Biochemist: The target is a phage protein, or possibly one domain of it: MELHELVIEMKLLERRLTLYEEKYGILSEDFYEALMAGKLSRFDEYDETRTDFTRWKGIYETWKRRKKEYDQKLKQQEITEVLRFQPAY

The starting design is a 79-residue minibinder: SELVRRLLRLVENNPNLSDENRELVYGIIEITQDLERAGMSPAEVRRAFRAVIEDLFAEDPADDEEDIELARSLRRILQ

Structure prediction before any mutation:
């Protein structure tokens, strides 16, 4: 997958993450840290948060995998060769 | 543009889309408009989003009917 396609995908994932961040008032990294530390288990009793947190976790994990792939591709290439001049990213 | 118009119609014709999936389609619309304004051809835009959509939906469980139907609709529009 090309570098600019990874950027587009990550931007789409970030828009979905923003929905949850705005709804629950905390950034995804902090949500994920608390979730993985077991601090949010009391919210499992509510259908809404159980569903939302499962989706939010999955989206954030996907974003992290794409960020890692982006970082690896960027290290393998000269940024002057991979910059797209026409689009903003 | 024709691509943006078809994507807007997809949202209009599917008012019961989840917030997550509606935001996905609006994200595609916004990025498409930015790329077109930056001079990317419609064919280049469709090619980029075809790759992105296949990768995004490869991560989703295949048993979600809304996601399956949305992916089908997006593939058709991006063809």
């Amino acid at each position: 997958m090309e570098l600019h396609e990874l950027v587009i995908e990550m931007k789409l994932l970030e828009r979905r993450l923003t929905l949850y961040e705005e709804k629950y008032g905390i950034l995804s990294e902090d949500f994920y840290e608390a979730l993985m530390a077991g601090k949010l288990s009391r919210f499992d009793e509510y259908d809404e948060t159980r569903t939302d947190f499962t989706r939010w976790k999955g989206i954030y994990e996907t974003w992290k995998r794409r960020k890692k792939e982006y970082d690896q591709k960027l290290k393998q290439q000269e940024i002057t060769e991979v910059l797209r001049f026409q689009p903003a990213y | 543009s024709e691509l943006v118009r078809r994507l807007l119609r997809l949202v209009e014709n599917n008012p019961n889309l989840s917030d997550e999936n509606r935001e996905l389609v609006y994200g595609i619309i916004e990025i498409t408009q930015d790329l077109e304004r930056a001079g990317m051809s419609p064919a280049e835009v469709r090619r980029a989003f075809r790759a992105v959509i296949e990768d995004l939906f490869a991560e989703d469980p295949a048993d979600d009917e809304e996601d399956i139907e949305l992916a089908r609709s997006l593939r058709r529009i991006l063809q």

How does it sit?

Structural biologist: All structures and binding effects here are computed, not measured. The binder lays its second and third helices against a helical face of the target. Binder Leu24, Ile28, Ile31, Phe49, Val52 and Leu56 cover the target's nonpolar Ile8, Leu12 and Leu13. Around them, binder Glu20, Glu23, Glu30, Asp55 and Glu59 form salt bridges with target arginines.

Biochemist: Give me a call on p.Glu20Val + p.Asp55Met: keep, cut, or indifferent?

Structural biologist: Indifferent; predicted binding is flat, so the starting design stays. Binder Glu20 bridges to target Arg16 and Arg55 and hydrogen-bonds to target Tyr20, whereas valine only rests against them. Binder Met55 gives up the salt bridge to target Arg66 for a backbone hydrogen bond, but removes a negative charge beside target Glu9. Binder Asp64 and Asp67 pick up target Arg55, so losses and gains may cancel.

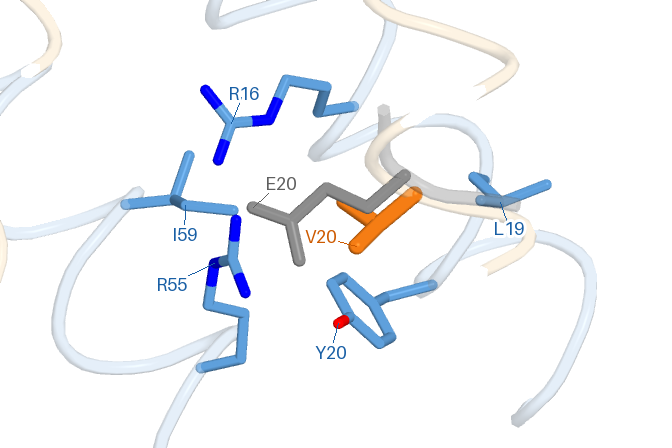
The p.Glu20Val site with target Arg16, Tyr20 and Arg55, showing the old side chain in gray, the new in orange and target residues in blue. The close-ups each come from a single predicted structure, whose polar contacts are dashed; the discussion ignores those that don't recur across predictions.

Biochemist: How does p.Asp19Glu + p.Leu56Val alter recognition of the target?

Structural biologist: Predicted recognition worsens sharply. Binder position 19 only grazes target Leu19 either way. Binder Leu56, on the third helix, lies against target Glu9 and Leu13, while the shorter valine loses Leu13 and hardly reaches Glu9. Lost packing is the likely cause, though the mutations come together.

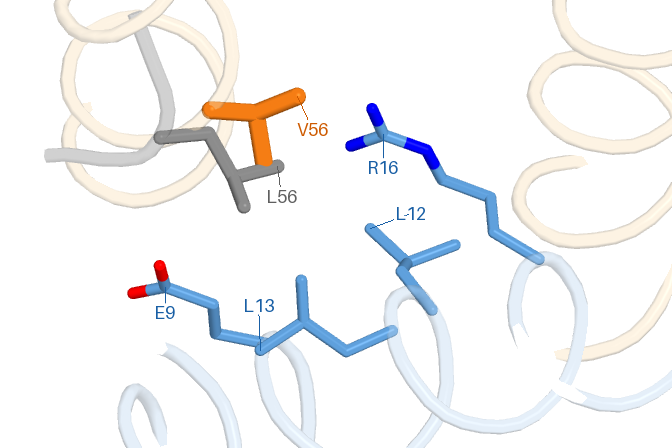
The p.Leu56Val site with target Glu9, Leu12, Leu13 and Arg16.

Biochemist: Rank p.Glu20Asp against the best design so far, still the original.

Structural biologist: The variant is predicted to bind more strongly and becomes the best design so far. Aspartate keeps the salt bridges to target Arg16 and Arg55, though it loses the Tyr20 hydrogen bond and the packing against Arg16. Binder Leu24 now meets Arg16, and binder Asn21 and Asp64 engage target Arg55. The shorter acid may let its neighbours move in.

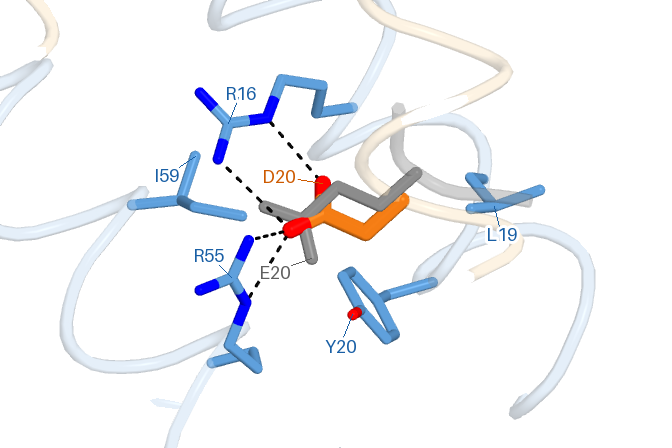
The p.Glu20Asp site with target Arg16, Tyr20 and Arg55.

Biochemist: Your verdict on p.Leu56Tyr: a help, a hindrance, or neither?

Structural biologist: A hindrance, by prediction. Tyrosine retains leucine's contacts with target Glu9 and Leu13 and adds a hydrogen bond to Arg16. However, binder Leu24 loses target Arg16, and binder Asn21 loses target Arg55. The larger ring probably disturbs the arrangement nearby.

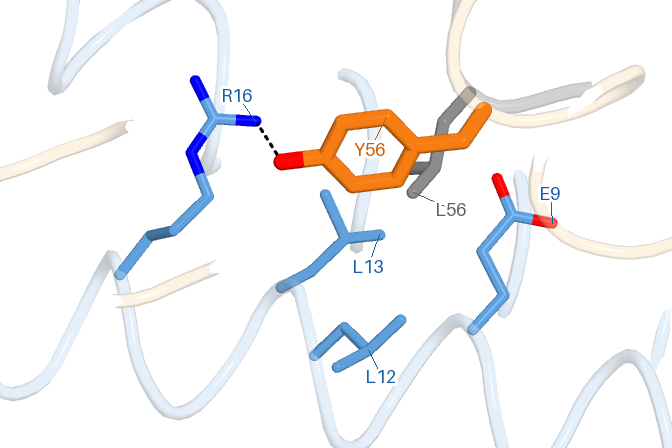
The p.Leu56Tyr site with target Glu9, Leu13 and Arg16.

Biochemist: Does p.Leu35Met + p.Asp67Glu hurt binding?

Structural biologist: Yes, it is predicted to. Binder Met35 makes fuller contact with target Ile8 than leucine does. On the binder's fourth helix, though, Glu67 drops the salt bridge that aspartate makes to target Arg55, and binder Asn21 lets go of that arginine too. Those losses may outweigh the added packing.

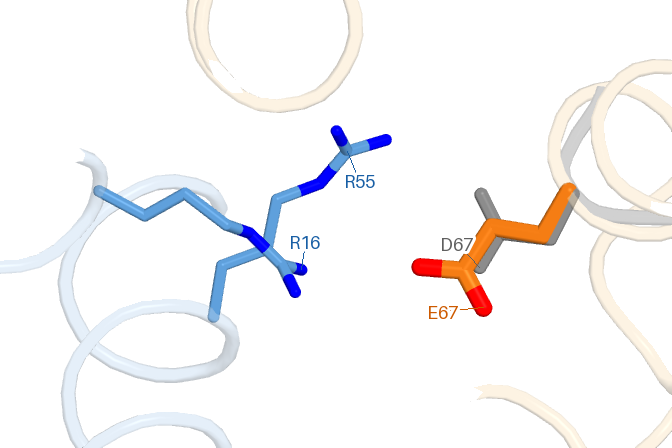
The p.Asp67Glu site with target Arg16 and Arg55.

Biochemist: State whether p.Asp20Gln + p.Asp55Arg is favourable or unfavourable.

Structural biologist: Favourable in the model, and this pair is carried forward as the best design so far. Binder Gln20 trades salt bridges for hydrogen bonds to the side chain and backbone of target Arg16, and rests against Tyr20. Binder Asp55 bridges to target Arg66 but sits near the like-charged Glu9; arginine instead bridges to target Glu9 and Glu69, at the price of lying near Arg66. Binder Leu56 also gains target Leu12, and binder Glu59 gains target Thr62. Better charge matching is plausible, but neither mutation can take sole credit.

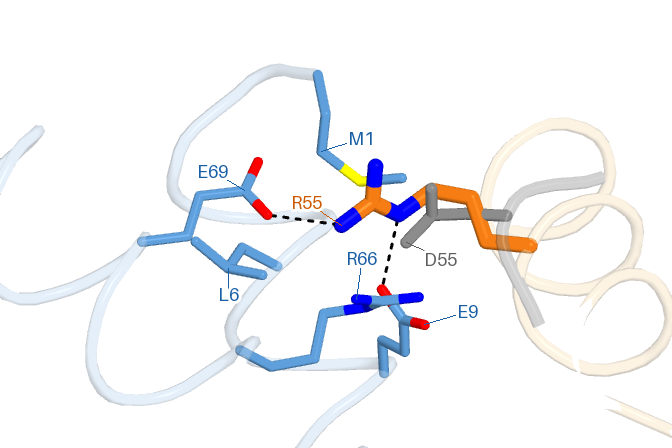
The p.Asp55Arg site with target Met1, Glu9, Arg66 and Glu69.

Biochemist: Keep, cut, or indifferent on p.Glu23Gln?

Structural biologist: Cut; predicted binding worsens. Binder Glu23, on the second helix, forms a salt bridge with target Arg15. Glutamine is nearly the same size, hydrogen-bonds to Arg15 and touches target Leu19, but is neutral. That suggests the charge itself matters.

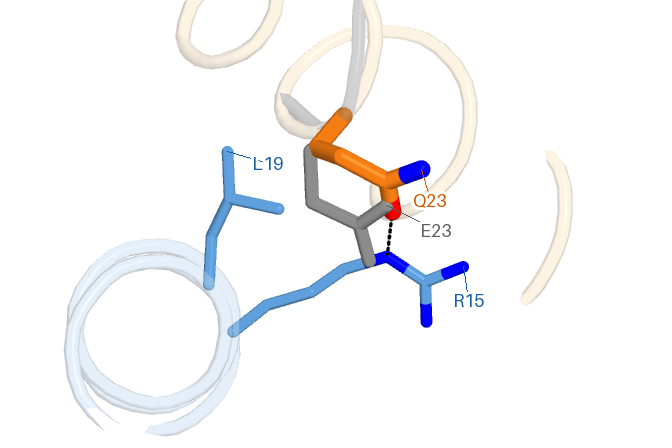
The p.Glu23Gln site with target Arg15 and Leu19.

Biochemist: What does p.Ala48Arg + p.Asp60Trp do to recognition?

Structural biologist: It is predicted to become much worse. Both original binder residues only skim the target. The new Arg48 hydrogen-bonds to target His4, and Trp60, in a loop, lies against target Arg16 and Ile59. Meanwhile binder Arg55 loses its packing with target Glu9, and binder Glu59 leaves target Thr62. The added bulk may shift the third helix, though I can't say which mutation is responsible.

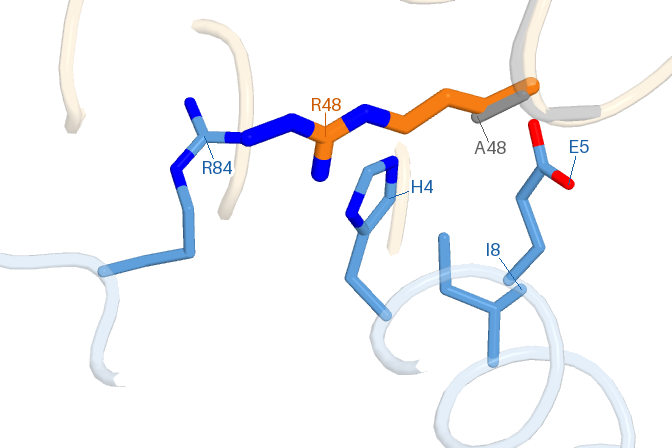
The p.Ala48Arg site with target His4, Glu5 and Ile8.

Biochemist: Which binds more strongly, p.Phe49Arg or the best design so far?

Structural biologist: The best design so far, by a wide predicted margin. Binder Phe49 sits against target Ile8, while arginine finds no lasting contact. Binder Leu35 reaches Ile8 instead, but the packing at target Glu9 and Thr62 slips again. A charge probably suits this nonpolar spot poorly, and the ring may also support the binder's own fold.

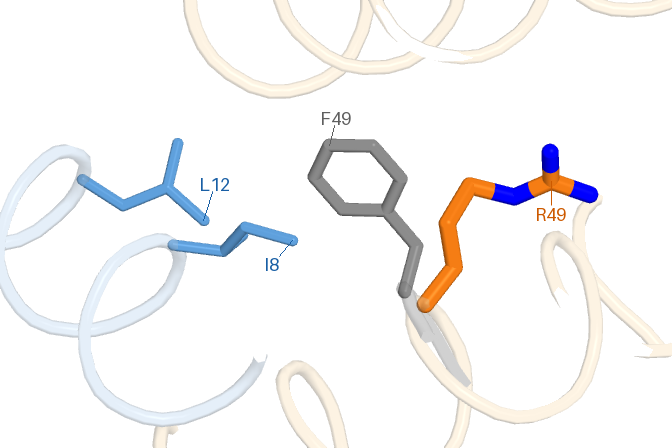
The p.Phe49Arg site with target Ile8 and Leu12.

Biochemist: Is p.Tyr26Arg a help, a hindrance, or neither?

Structural biologist: Neither, really; predicted binding is about the same, and it is not carried forward. Binder Tyr26 has no consistent target contact, and arginine merely brushes target Arg15. This part of the second helix seems too peripheral to matter much.

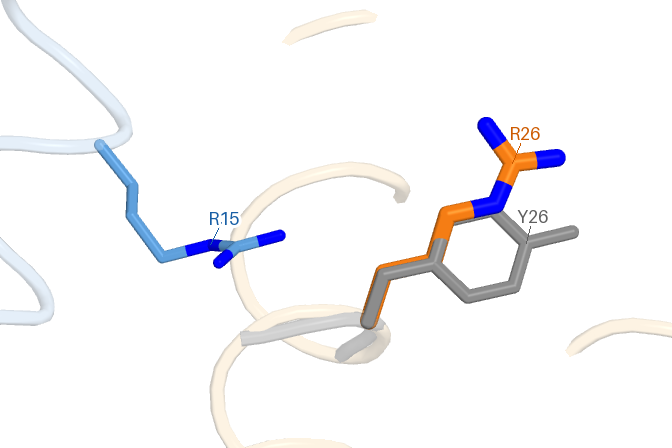
The p.Tyr26Arg site with target Arg15.

Biochemist: Does p.Val52Ala + p.Leu56Met hurt?

Structural biologist: Yes, modelled binding weakens. Binder Met56 keeps leucine's partners, target Glu9, Leu12 and Leu13. Binder Val52 spans target Glu5, Ile8 and Glu9, but alanine reaches only Glu9, and binder Ile31 also comes off Ile8. Poorer cover of Ile8 is a reasonable explanation, without clearing the methionine.

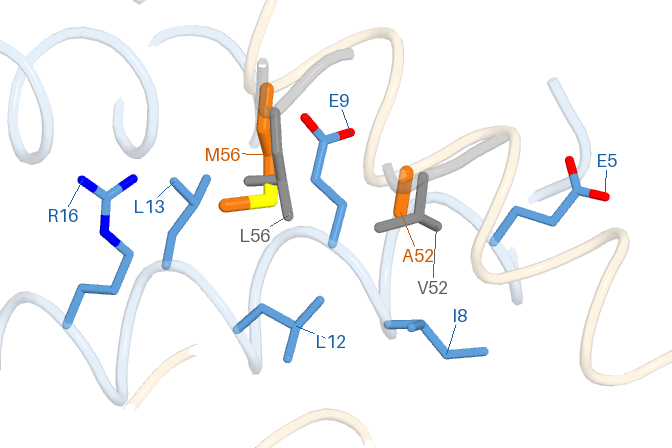
The p.Val52Ala + p.Leu56Met sites with target Glu5, Ile8, Glu9, Leu12 and Leu13.

Biochemist: Is p.Phe49Pro + p.Val52Arg favourable or unfavourable?

Structural biologist: Strongly unfavourable, as predicted. Both original binder residues cover target Ile8, and the variant has no reliable placement on the target, so I can't describe new contacts. Proline tends to break helices, and arginine brings a long, charged side chain to a nonpolar patch. Either could be responsible.

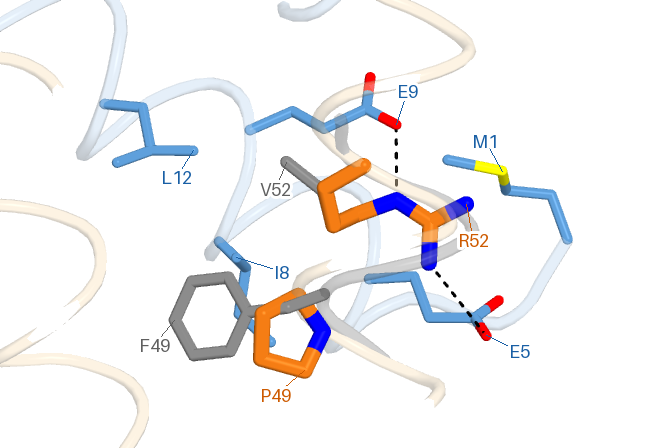
The p.Phe49Pro + p.Val52Arg sites with target Glu5, Ile8, Glu9 and Leu12.

Biochemist: What's your call on p.Ala48Ile + p.Asp60Leu?

Structural biologist: Indifferent; computed binding is level, so neither is kept. Binder Ile48 settles against target Glu5 and Ile8, which alanine only skims, and position 60 remains marginal. Binder Arg47 also gains a salt bridge to target Glu5. The contacts don't explain why these additions bring no gain.

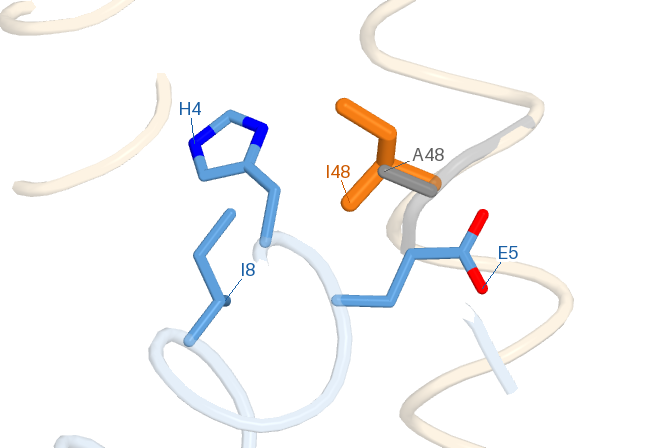
The p.Ala48Ile site with target His4, Glu5 and Ile8.

Biochemist: How does p.Gly27Asp change recognition?

Structural biologist: Predicted recognition falls steeply. Binder Gly27, on the second helix, lightly touches target Leu12 and Arg15. Aspartate gains a salt bridge to Arg15, but binder Gln20 loses its hydrogen bonds and packing with target Arg16 and turns to target Arg55. Glycine probably allows a close approach that the charged side chain disrupts.

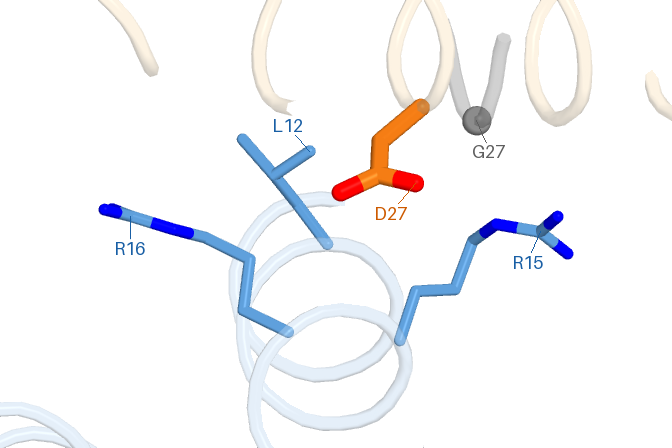
The p.Gly27Asp site with target Leu12, Arg15 and Arg16.

Biochemist: Rank p.Ala51Arg + p.Asp63Glu against the best design so far.

Structural biologist: They look equivalent in the prediction, so nothing changes. Binder Arg51 forms a salt bridge with target Glu5, which alanine hardly touches, while loop position 63 stays clear of the target. Binder Arg55 and Glu59 lose their packing with target Glu9 and Thr62, perhaps offsetting the new bridge.

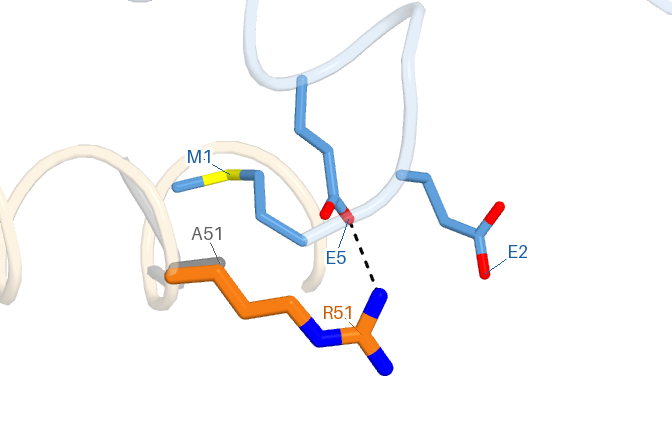
The p.Ala51Arg site with target Met1, Glu2 and Glu5.

Biochemist: And your verdict on p.Gln20Asp + p.Ala48Ile?

Structural biologist: Neither help nor hindrance; predicted binding is much the same. Binder Asp20 swaps glutamine's hydrogen bonds for salt bridges to target Arg16 and Arg55, and binder Ile48 meets target Glu5. Binder Asn21 and Leu24 regain contacts, while binder Val52, Leu56 and Glu59 lose some. This hints that position 20 accepts either residue and that binder Arg55 drives the earlier pair's gain, though no round isolates it.

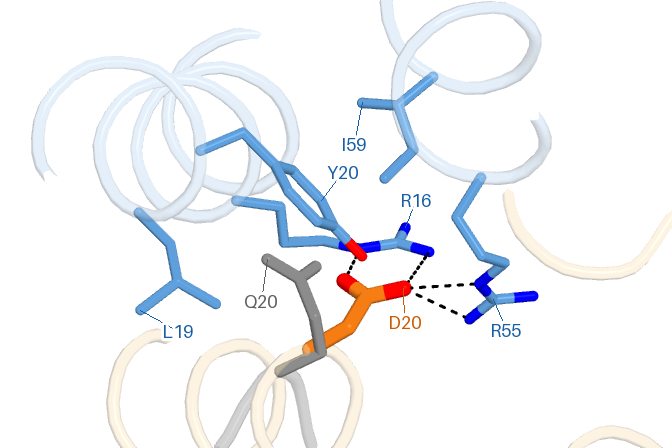
The p.Gln20Asp site with target Arg16, Tyr20 and Arg55.

Biochemist: Which design is best overall?

Structural biologist: The starting design with p.Glu20Gln + p.Asp55Arg. It is predicted to bind far better than the start, with a confidently modelled interface: SELVRRLLRLVENNPNLSDQNRELVYGIIEITQDLERAGMSPAEVRRAFRAVIERLFAEDPADDEEDIELARSLRRILQ

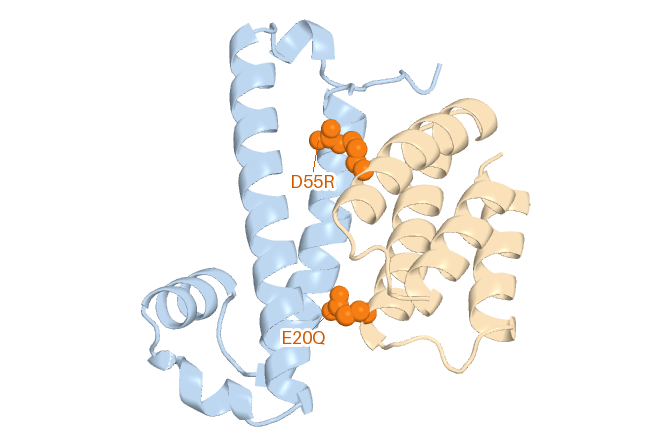
The whole final complex, with the target pale blue, the binder pale orange and side chains that differ from the start as orange spheres.

Biochemist: So what does this target want from a binder?

Structural biologist: The predictions favour a snug nonpolar centre over target Ile8, Leu12 and Leu13, supplied by binder Leu24, Ile28, Ile31, Phe49, Val52 and Leu56. No replacement tried at 49, 52 or 56 matches the original, though several come paired with other mutations. Glycine at binder 27 appears to leave needed room.

Around that centre, they favour an acid at binder 23 for target Arg15, aspartate or glutamine at 20 for target Arg16, and probably arginine at 55 for target Glu9 and Glu69. The final model also pairs binder Glu30 with target Arg15, binder Glu59 with target Arg65 and Arg66, and binder Asp64 and Asp67 with target Arg55.

They argue against charges or proline in the centre, shrinking its side chains, tyrosine at binder 56, and very bulky residues at 48 and 60 together. A new salt bridge or hydrogen bond brings little predicted benefit when it displaces contacts already in place.